The binder covers a mostly helical surface of a winged helix-turn-helix transcriptional regulator from Myxococcota, where aromatic side chains lie among acidic and basic ones.

Target sequence: MSDAKRQRAAADIAALLDTPLLRALAEPARLEVLKVLLVHGRGDVASIAEHLPQDRSVVSRHLQTLEDAGVVRSTREGRHRLYEIEGDFLVERFDFLAARMRQLSSICCPPVTDTKKKRA

Starting binder, a 90-residue minibinder: GEREVLLEIYRLAREFAEEFLGIPISAEDEEEEVEMGELFYEIFKRMRRGRRRRLRRVGRKDPEKYEALKEFHDEATELIEAYEEARRRR

Co-folded model of the target and the binder:
Amino acid sequence: MSDAKRQRAAADIAALLDTPLLRALAEPARLEVLKVLLVHGRGDVASIAEHLPQDRSVVSRHLQTLEDAGVVRSTREGRHRLYEIEGDFLVERFDFLAARMRQLSSICCPPVTDTKKKRA
Amino acid sequence: GEREVLLEIYRLAREFAEEFLGIPISAEDEEEEVEMGELFYEIFKRMRRGRRRRLRRVGRKDPEKYEALKEFHDEATELIEAYEEARRRR
Repeated sequence: MSDAKRQRAAADIAALLDTPLLRALAEPARLEVLKVLLVHGRGDVASIAEHLPQDRSVVSRHLQTLEDAGVVRSTREGRHRLYEIEGDFLVERFDFLAARMRQLSSICCPPVTDTKKKRA
Repeated sequence: GEREVLLEIYRLAREFAEEFLGIPISAEDEEEEVEMGELFYEIFKRMRRGRRRRLRRVGRKDPEKYEALKEFHDEATELIEAYEEARRRR
């Protein structure tokens, strides 16, 4: 396997992991916002924030990040913007990421030797 | 043959990923495309589950995407069957 091919595969892995989806899901506080939507259904910023220790401006910023990544969607109803889970392709997004990772790892990560690896 | 079907599965998966998932898919050569085709075949099989419900949800939100998604599912089903037929004759 050429060094150039391995280097391109490694770069592709890094790009794959640095996606809006994974960045949006990498913060525990943002996941708490998702949990509120999963448990209580759609809501506006005020109703979502009632379940969380963060103030409204922080919750609003989390919701915007989740929406930009396609994890939630919002609609305007009167004076309120209501957020809800956008689940149409979430599983498929993870399936495709995993498939690409599997292919890339076979290219960039040659088999380890038959010696034991260190524990931990 | 089997190889040609896998290449078509790869191409369909790439189009789907770009249009619906926002994930760019590429391969360095035809051998990588074939290998990815096998992986995407497994995903296409899983995607058949819940197809009707997904089409309804998407159609309510975006009728133009409904037609594209329906076409994808029809093509994916044909390719799944073609690949399984080619494997049986191997």

All structures and binding outcomes here are computed from predicted interfaces, and none is measured.

At the start, the binder's first helix rests on target F89 and F96. Its second helix runs from target Q103 and R102 to the acidic D95, E92 and D88, and the loop between these helices reaches target R8 and R100. Each round mutates the current lead, the best binder so far.

Q: Would the F16H, D29F, E32A variant bind more weakly than the starting design, or more strongly?

A: Far more weakly, by prediction. In the first helix, F16 lies against target F89 and F96, while the two acids contribute little contact. The variant cannot be placed reliably; a more polar histidine may suit that aromatic patch poorly.

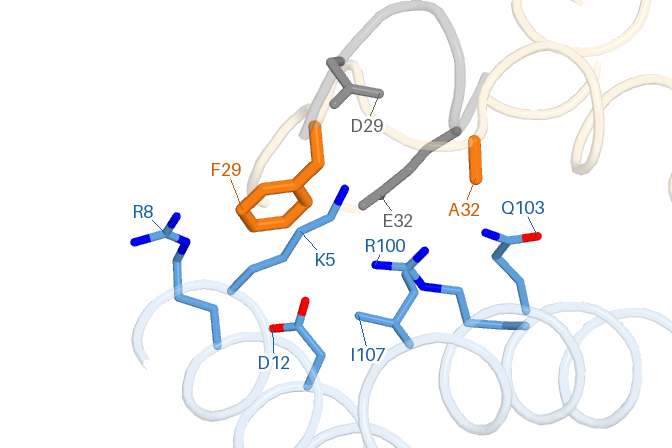
D29F and E32A are overlaid on the earlier pose near target R8, R100 and Q103, with old side chains gray, new ones orange and target residues blue. In every panel, a dashed line is a polar contact in that particular model; some don't hold up in repeat predictions, and the text doesn't count them.

Q: Should the F16W, L39E, G50R variant bind worse than the starting design?

A: No, it is predicted to bind better. In the second helix, E39 keeps leucine's contact with target A99 and adds a salt bridge to R102, while binder R50 only grazes target D88. W16 trades aromatic packing for a hydrogen bond to target E92. The new polar pairings plausibly help, though none is isolated. All three mutations carry forward as the current lead.

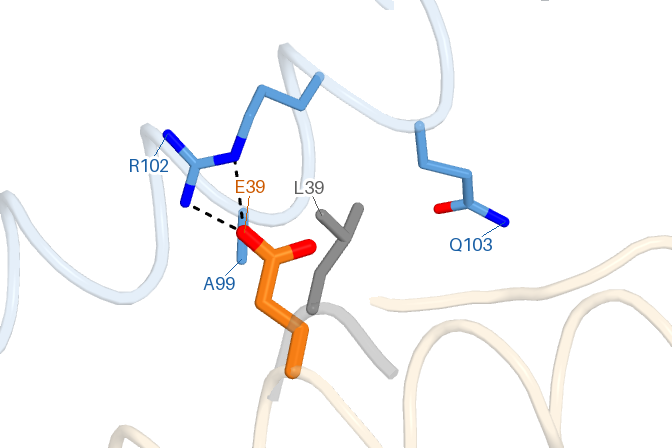
L39E is shown with target A99, R102 and Q103.

Q: Does the P24L, E32A, I43N variant bind more tightly than the current lead?

A: No, far less tightly in the model. Loop position 24 leaves target L16, and position 32 loses its hydrogen bond to target Q103. N43 still meets target F96 but not D95, and a polar amide is probably a poor partner for that ring.

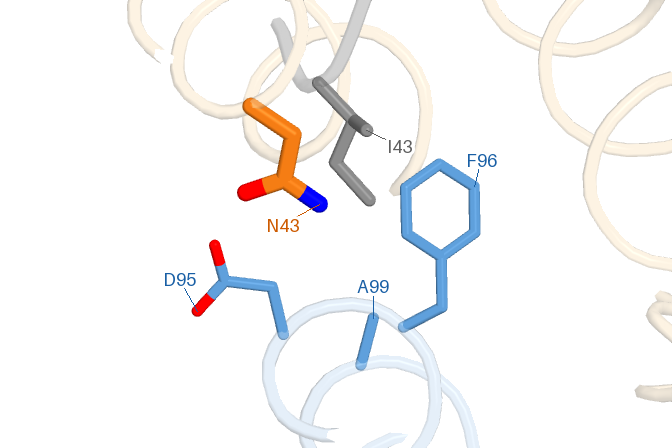
I43N is shown with target D95, F96 and A99.

Q: Would W16Y, S26P and M36L disrupt binding?

A: Yes, predicted binding suffers. Y16 keeps the hydrogen bond to target E92, and L36 stays against target Q103. Suspicion falls on the loop, where S26 hydrogen-bonds to target R100 and Q103. Proline, lacking both a hydroxyl and a backbone NH, merely brushes R100.

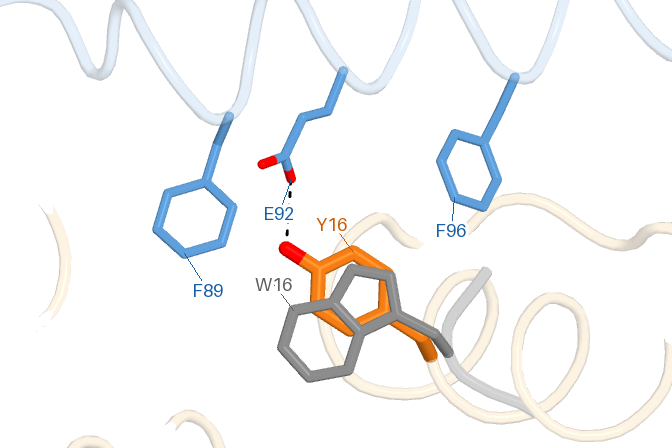
W16Y is shown with target F89, E92 and F96.

Q: Does the A17L, L21F, K61P variant bind better or worse than the current lead?

A: Much worse; predicted binding drops, and no dependable pose emerges. Binder A17 and L21 both sit on target F96, so larger residues may crowd it. K61P removes a positive charge near target R73, but proline could disturb the second helix.

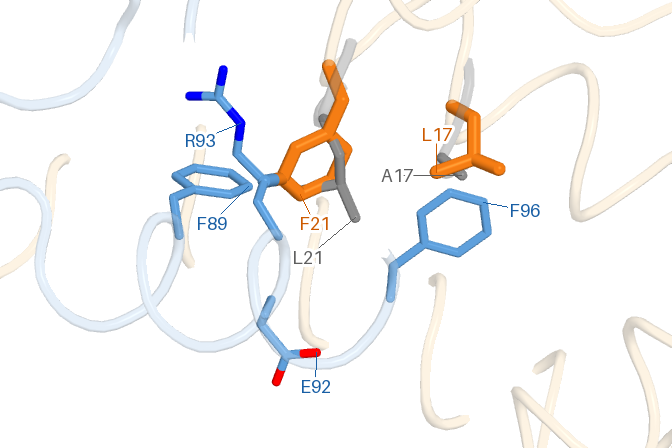
L21F and A17L are shown with target F89, E92, R93 and F96.

Q: Would the E28D, M47T, R54I variant bind more weakly than the current lead, or more strongly?

A: More weakly, the model suggests. D28 preserves the salt bridge to target R8. However, target E92 loses both its packing against binder M47 and its salt bridge with binder R54. A new bridge from binder R50 to target D95 apparently cannot compensate.

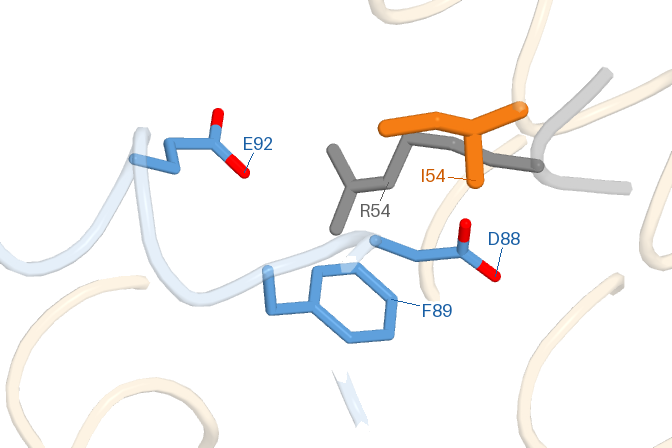
R54I is shown with target D88, F89 and E92.

Q: Should the G22N, S26M, R54K variant bind worse than the current lead?

A: Yes, it is expected to bind far worse. M26 retains only the backbone bond to target R100, neighbouring binder I25 slips off that arginine, and N22 loses a faint contact with target T19. K54 keeps the bridge to target E92 but no longer packs against F89, so charge alone may not replace arginine.

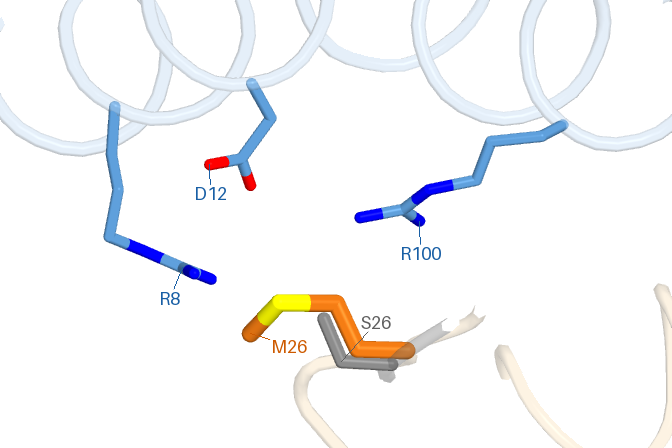
S26M is shown with target R8, D12 and R100.

Q: Does the A17V, R53F, K65R variant bind more tightly than the current lead?

A: No, much less tightly by prediction, and its placement is uncertain. Phenylalanine cannot reproduce R53's salt bridge to target D88, and V17 may crowd target F96. Third-helix K65 contacts target E86 and F89; arginine at least conserves its charge.

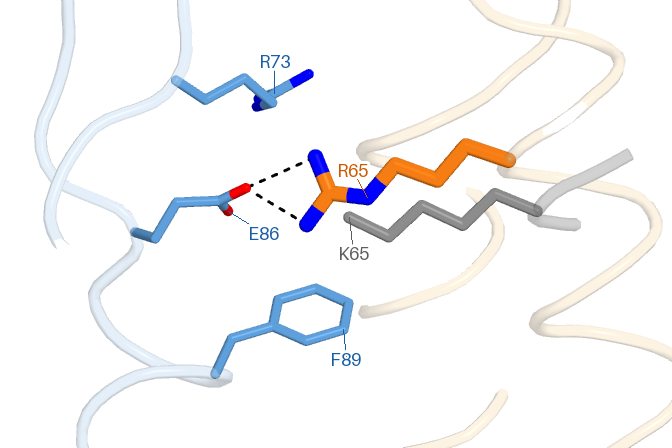
K65R is shown with target R73, E86 and F89.

Q: Would E28L, R53Q and R54Y disrupt binding?

A: Yes, modelled binding is badly disrupted. The mutations remove salt bridges to target R8, D88 and E92, respectively. L28 finds target R100 and Y54 hydrogen-bonds to target E86, but these seem poor substitutes for paired charges.

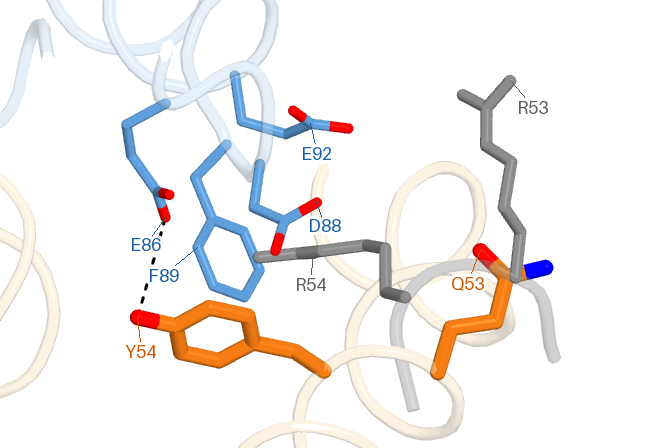
R54Y and R53Q are shown with target E86, D88, F89 and E92.

Q: Does the E39Q, R53E, R57V variant bind better or worse than the current lead?

A: Worse; computed binding falls. Q39 reduces the salt bridge with target R102 to a hydrogen bond, and E53 abandons target D88, whose charge it now shares. V57 removes a like charge near target R73, apparently too little to offset those losses.

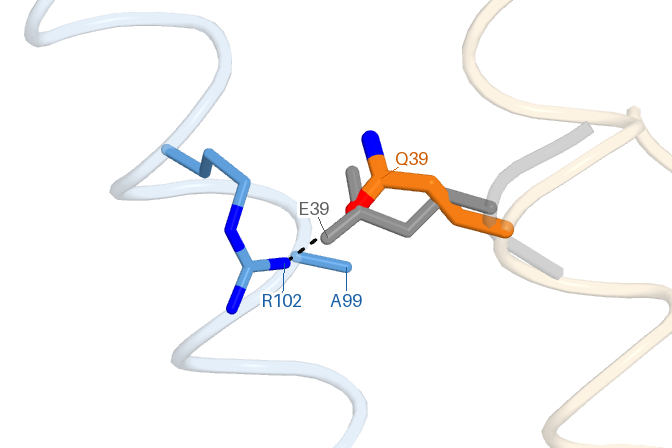
E39Q is shown with target A99 and R102.

Q: Would the A13V, E32A, R54F variant bind more weakly than the current lead, or more strongly?

A: Far more weakly, according to the model, which finds no trustworthy pose. The new side chains cannot supply E32's hydrogen bond to target Q103 or R54's bridge to target E92. Valine may also be too bulky where A13 meets target F96.

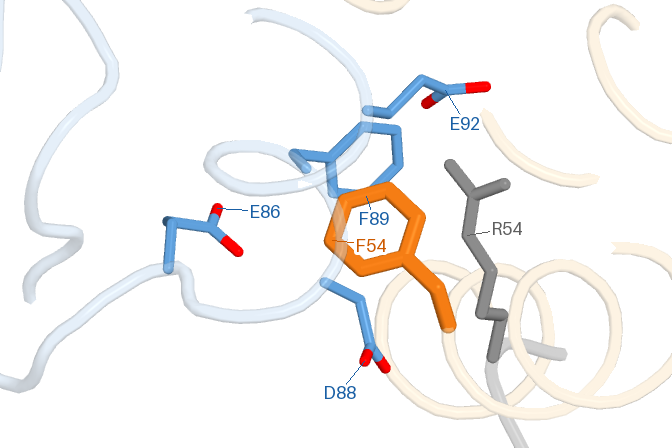
R54F is overlaid on the earlier pose near target E86, D88, F89 and E92.

Q: Should the F20M, A27V, I43V variant bind worse than the current lead?

A: No, its predicted binding is better. Where F20 only skims target R93, M20 nestles against target F89, E92, R93 and F96. V43 keeps isoleucine's contacts with target D95 and F96, and V27 stays peripheral in the loop. Methionine's flexibility may let the first helix settle better, although this round does not isolate it. This variant becomes the current lead.

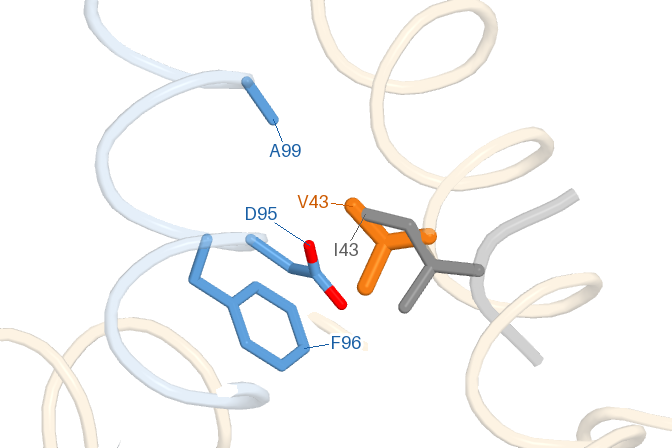
I43V is shown with target D95, F96 and A99.

Q: Does the A13G, F40Y, R54M variant bind more tightly than the current lead?

A: No, it is computed to bind less tightly. Y40 still covers target F96 and A99. M54 preserves packing against target D88 and F89 but loses the bridge to E92, a plausible cost. Glycine may also loosen the first helix, where binder M20 comes off target F96.

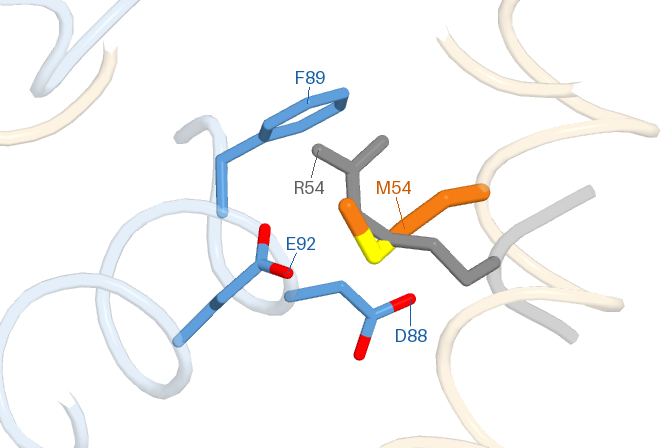
R54M is shown with target D88, F89 and E92.

Q: Would E32P, E39S and F40L disrupt binding?

A: Yes, severely in the prediction, leaving the new contacts unknown. In the current lead, E32 pairs with target K5 and R8, and E39 with target R102. Both charges disappear, proline may distort the second helix, and L40 offers target F96 no ring.

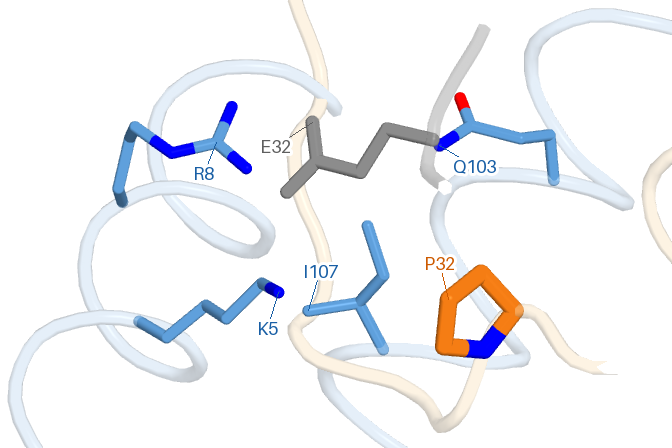
E32P is overlaid on the earlier pose near target K5, R8, Q103 and I107.

Q: Does the S26D, E39G, K61R variant bind better or worse than the current lead?

A: Far worse by prediction, with no reliable placement. Glycine removes the side chain that joins position 39 to target A99 and R102, and may weaken the helix. S26 holds target R100 through its backbone and K61 hardly reaches target R73, so their replacements are harder to interpret.

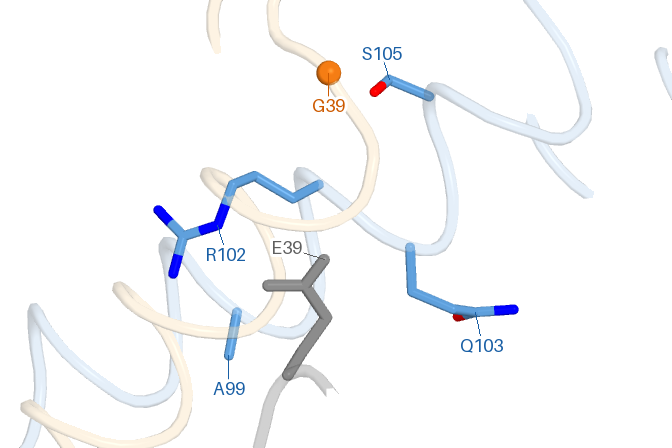
E39G is overlaid on the earlier pose near target A99, R102 and Q103.

Q: Would the S26Y, E28N, E39Y variant bind more weakly than the current lead, or more strongly?

A: Much more weakly, as modelled. The backbone bond to target R100 and these positions' bridges to target R8 and R102 vanish. The binder shifts, and its M20 loses much of its packing. Y39 lies against target A99, R102 and Q103, but that seemingly cannot make up the difference.

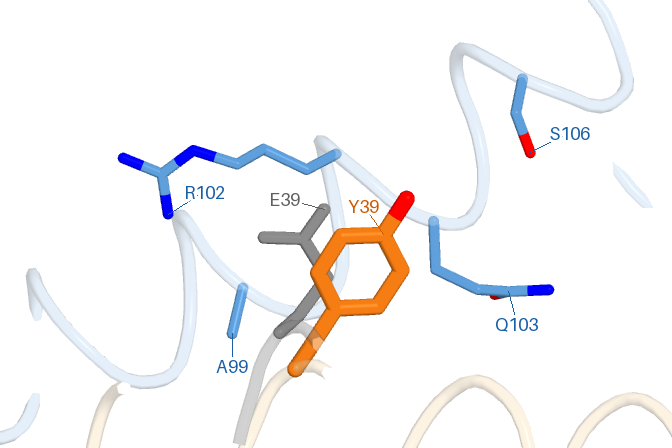
E39Y is shown with target A99, R102, Q103 and S106.

Q: Should the E32I, E35D, R46Y variant bind worse than the current lead?

A: Yes, it is predicted to bind far worse, and its pose is unresolved. Isoleucine cannot maintain E32's bridges to target K5 and R8, and Y46 removes a positive charge beside target D95. Shortening the lightly engaged E35 probably matters less.

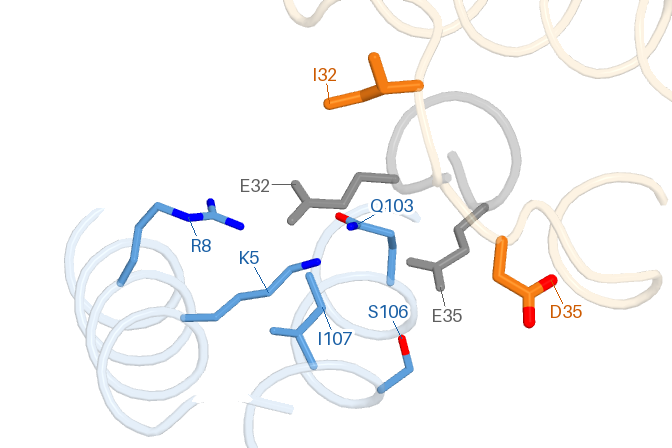
E32I and E35D are overlaid on the earlier pose near target K5, R8, Q103 and I107.

The best design comes from round 12 and is predicted to bind far better than the start, with a confidently modelled interface. It carries F16W, F20M, A27V, L39E, I43V and G50R.

Final sequence: GEREVLLEIYRLAREWAEEMLGIPISVEDEEEEVEMGEEFYEVFKRMRRRRRRRLRRVGRKDPEKYEALKEFHDEATELIEAYEEARRRR

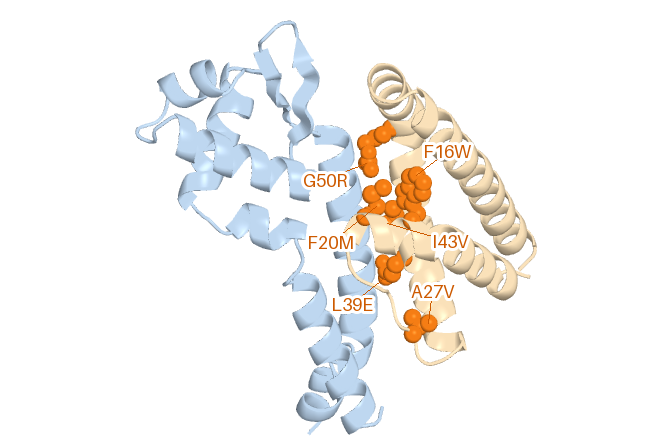
The final complex shows the target in pale blue, the binder in pale orange and side chains that differ from the start as orange spheres.

Against this target, the predictions favor a hydrophobic centre bordered by complementary charges, though mutations always come in groups and individual roles remain inferences. Binder W16, A17, M20, L21, F40, V43 and M47 surround target F96. Nonpolar side chains appear best here, small at position 17 and flexible at 20.

Toward the target's basic residues, the predictions favor binder acids: E28, D29 and E32 for target K5 and R8, and E39 for target R102. Toward its acidic stretch they favor arginines, with binder R50, R53 and R54 pairing with target D95, D88 and E92, respectively. In the loop they favor serine at 26, whose backbone holds target R100.

The changes to avoid are those that recur in variants predicted to bind worse: added bulk at binder position 17, lost charge at 28, 32, 39 or 53, replacement of S26 or R54, and proline or glycine introduced into the contacting helices.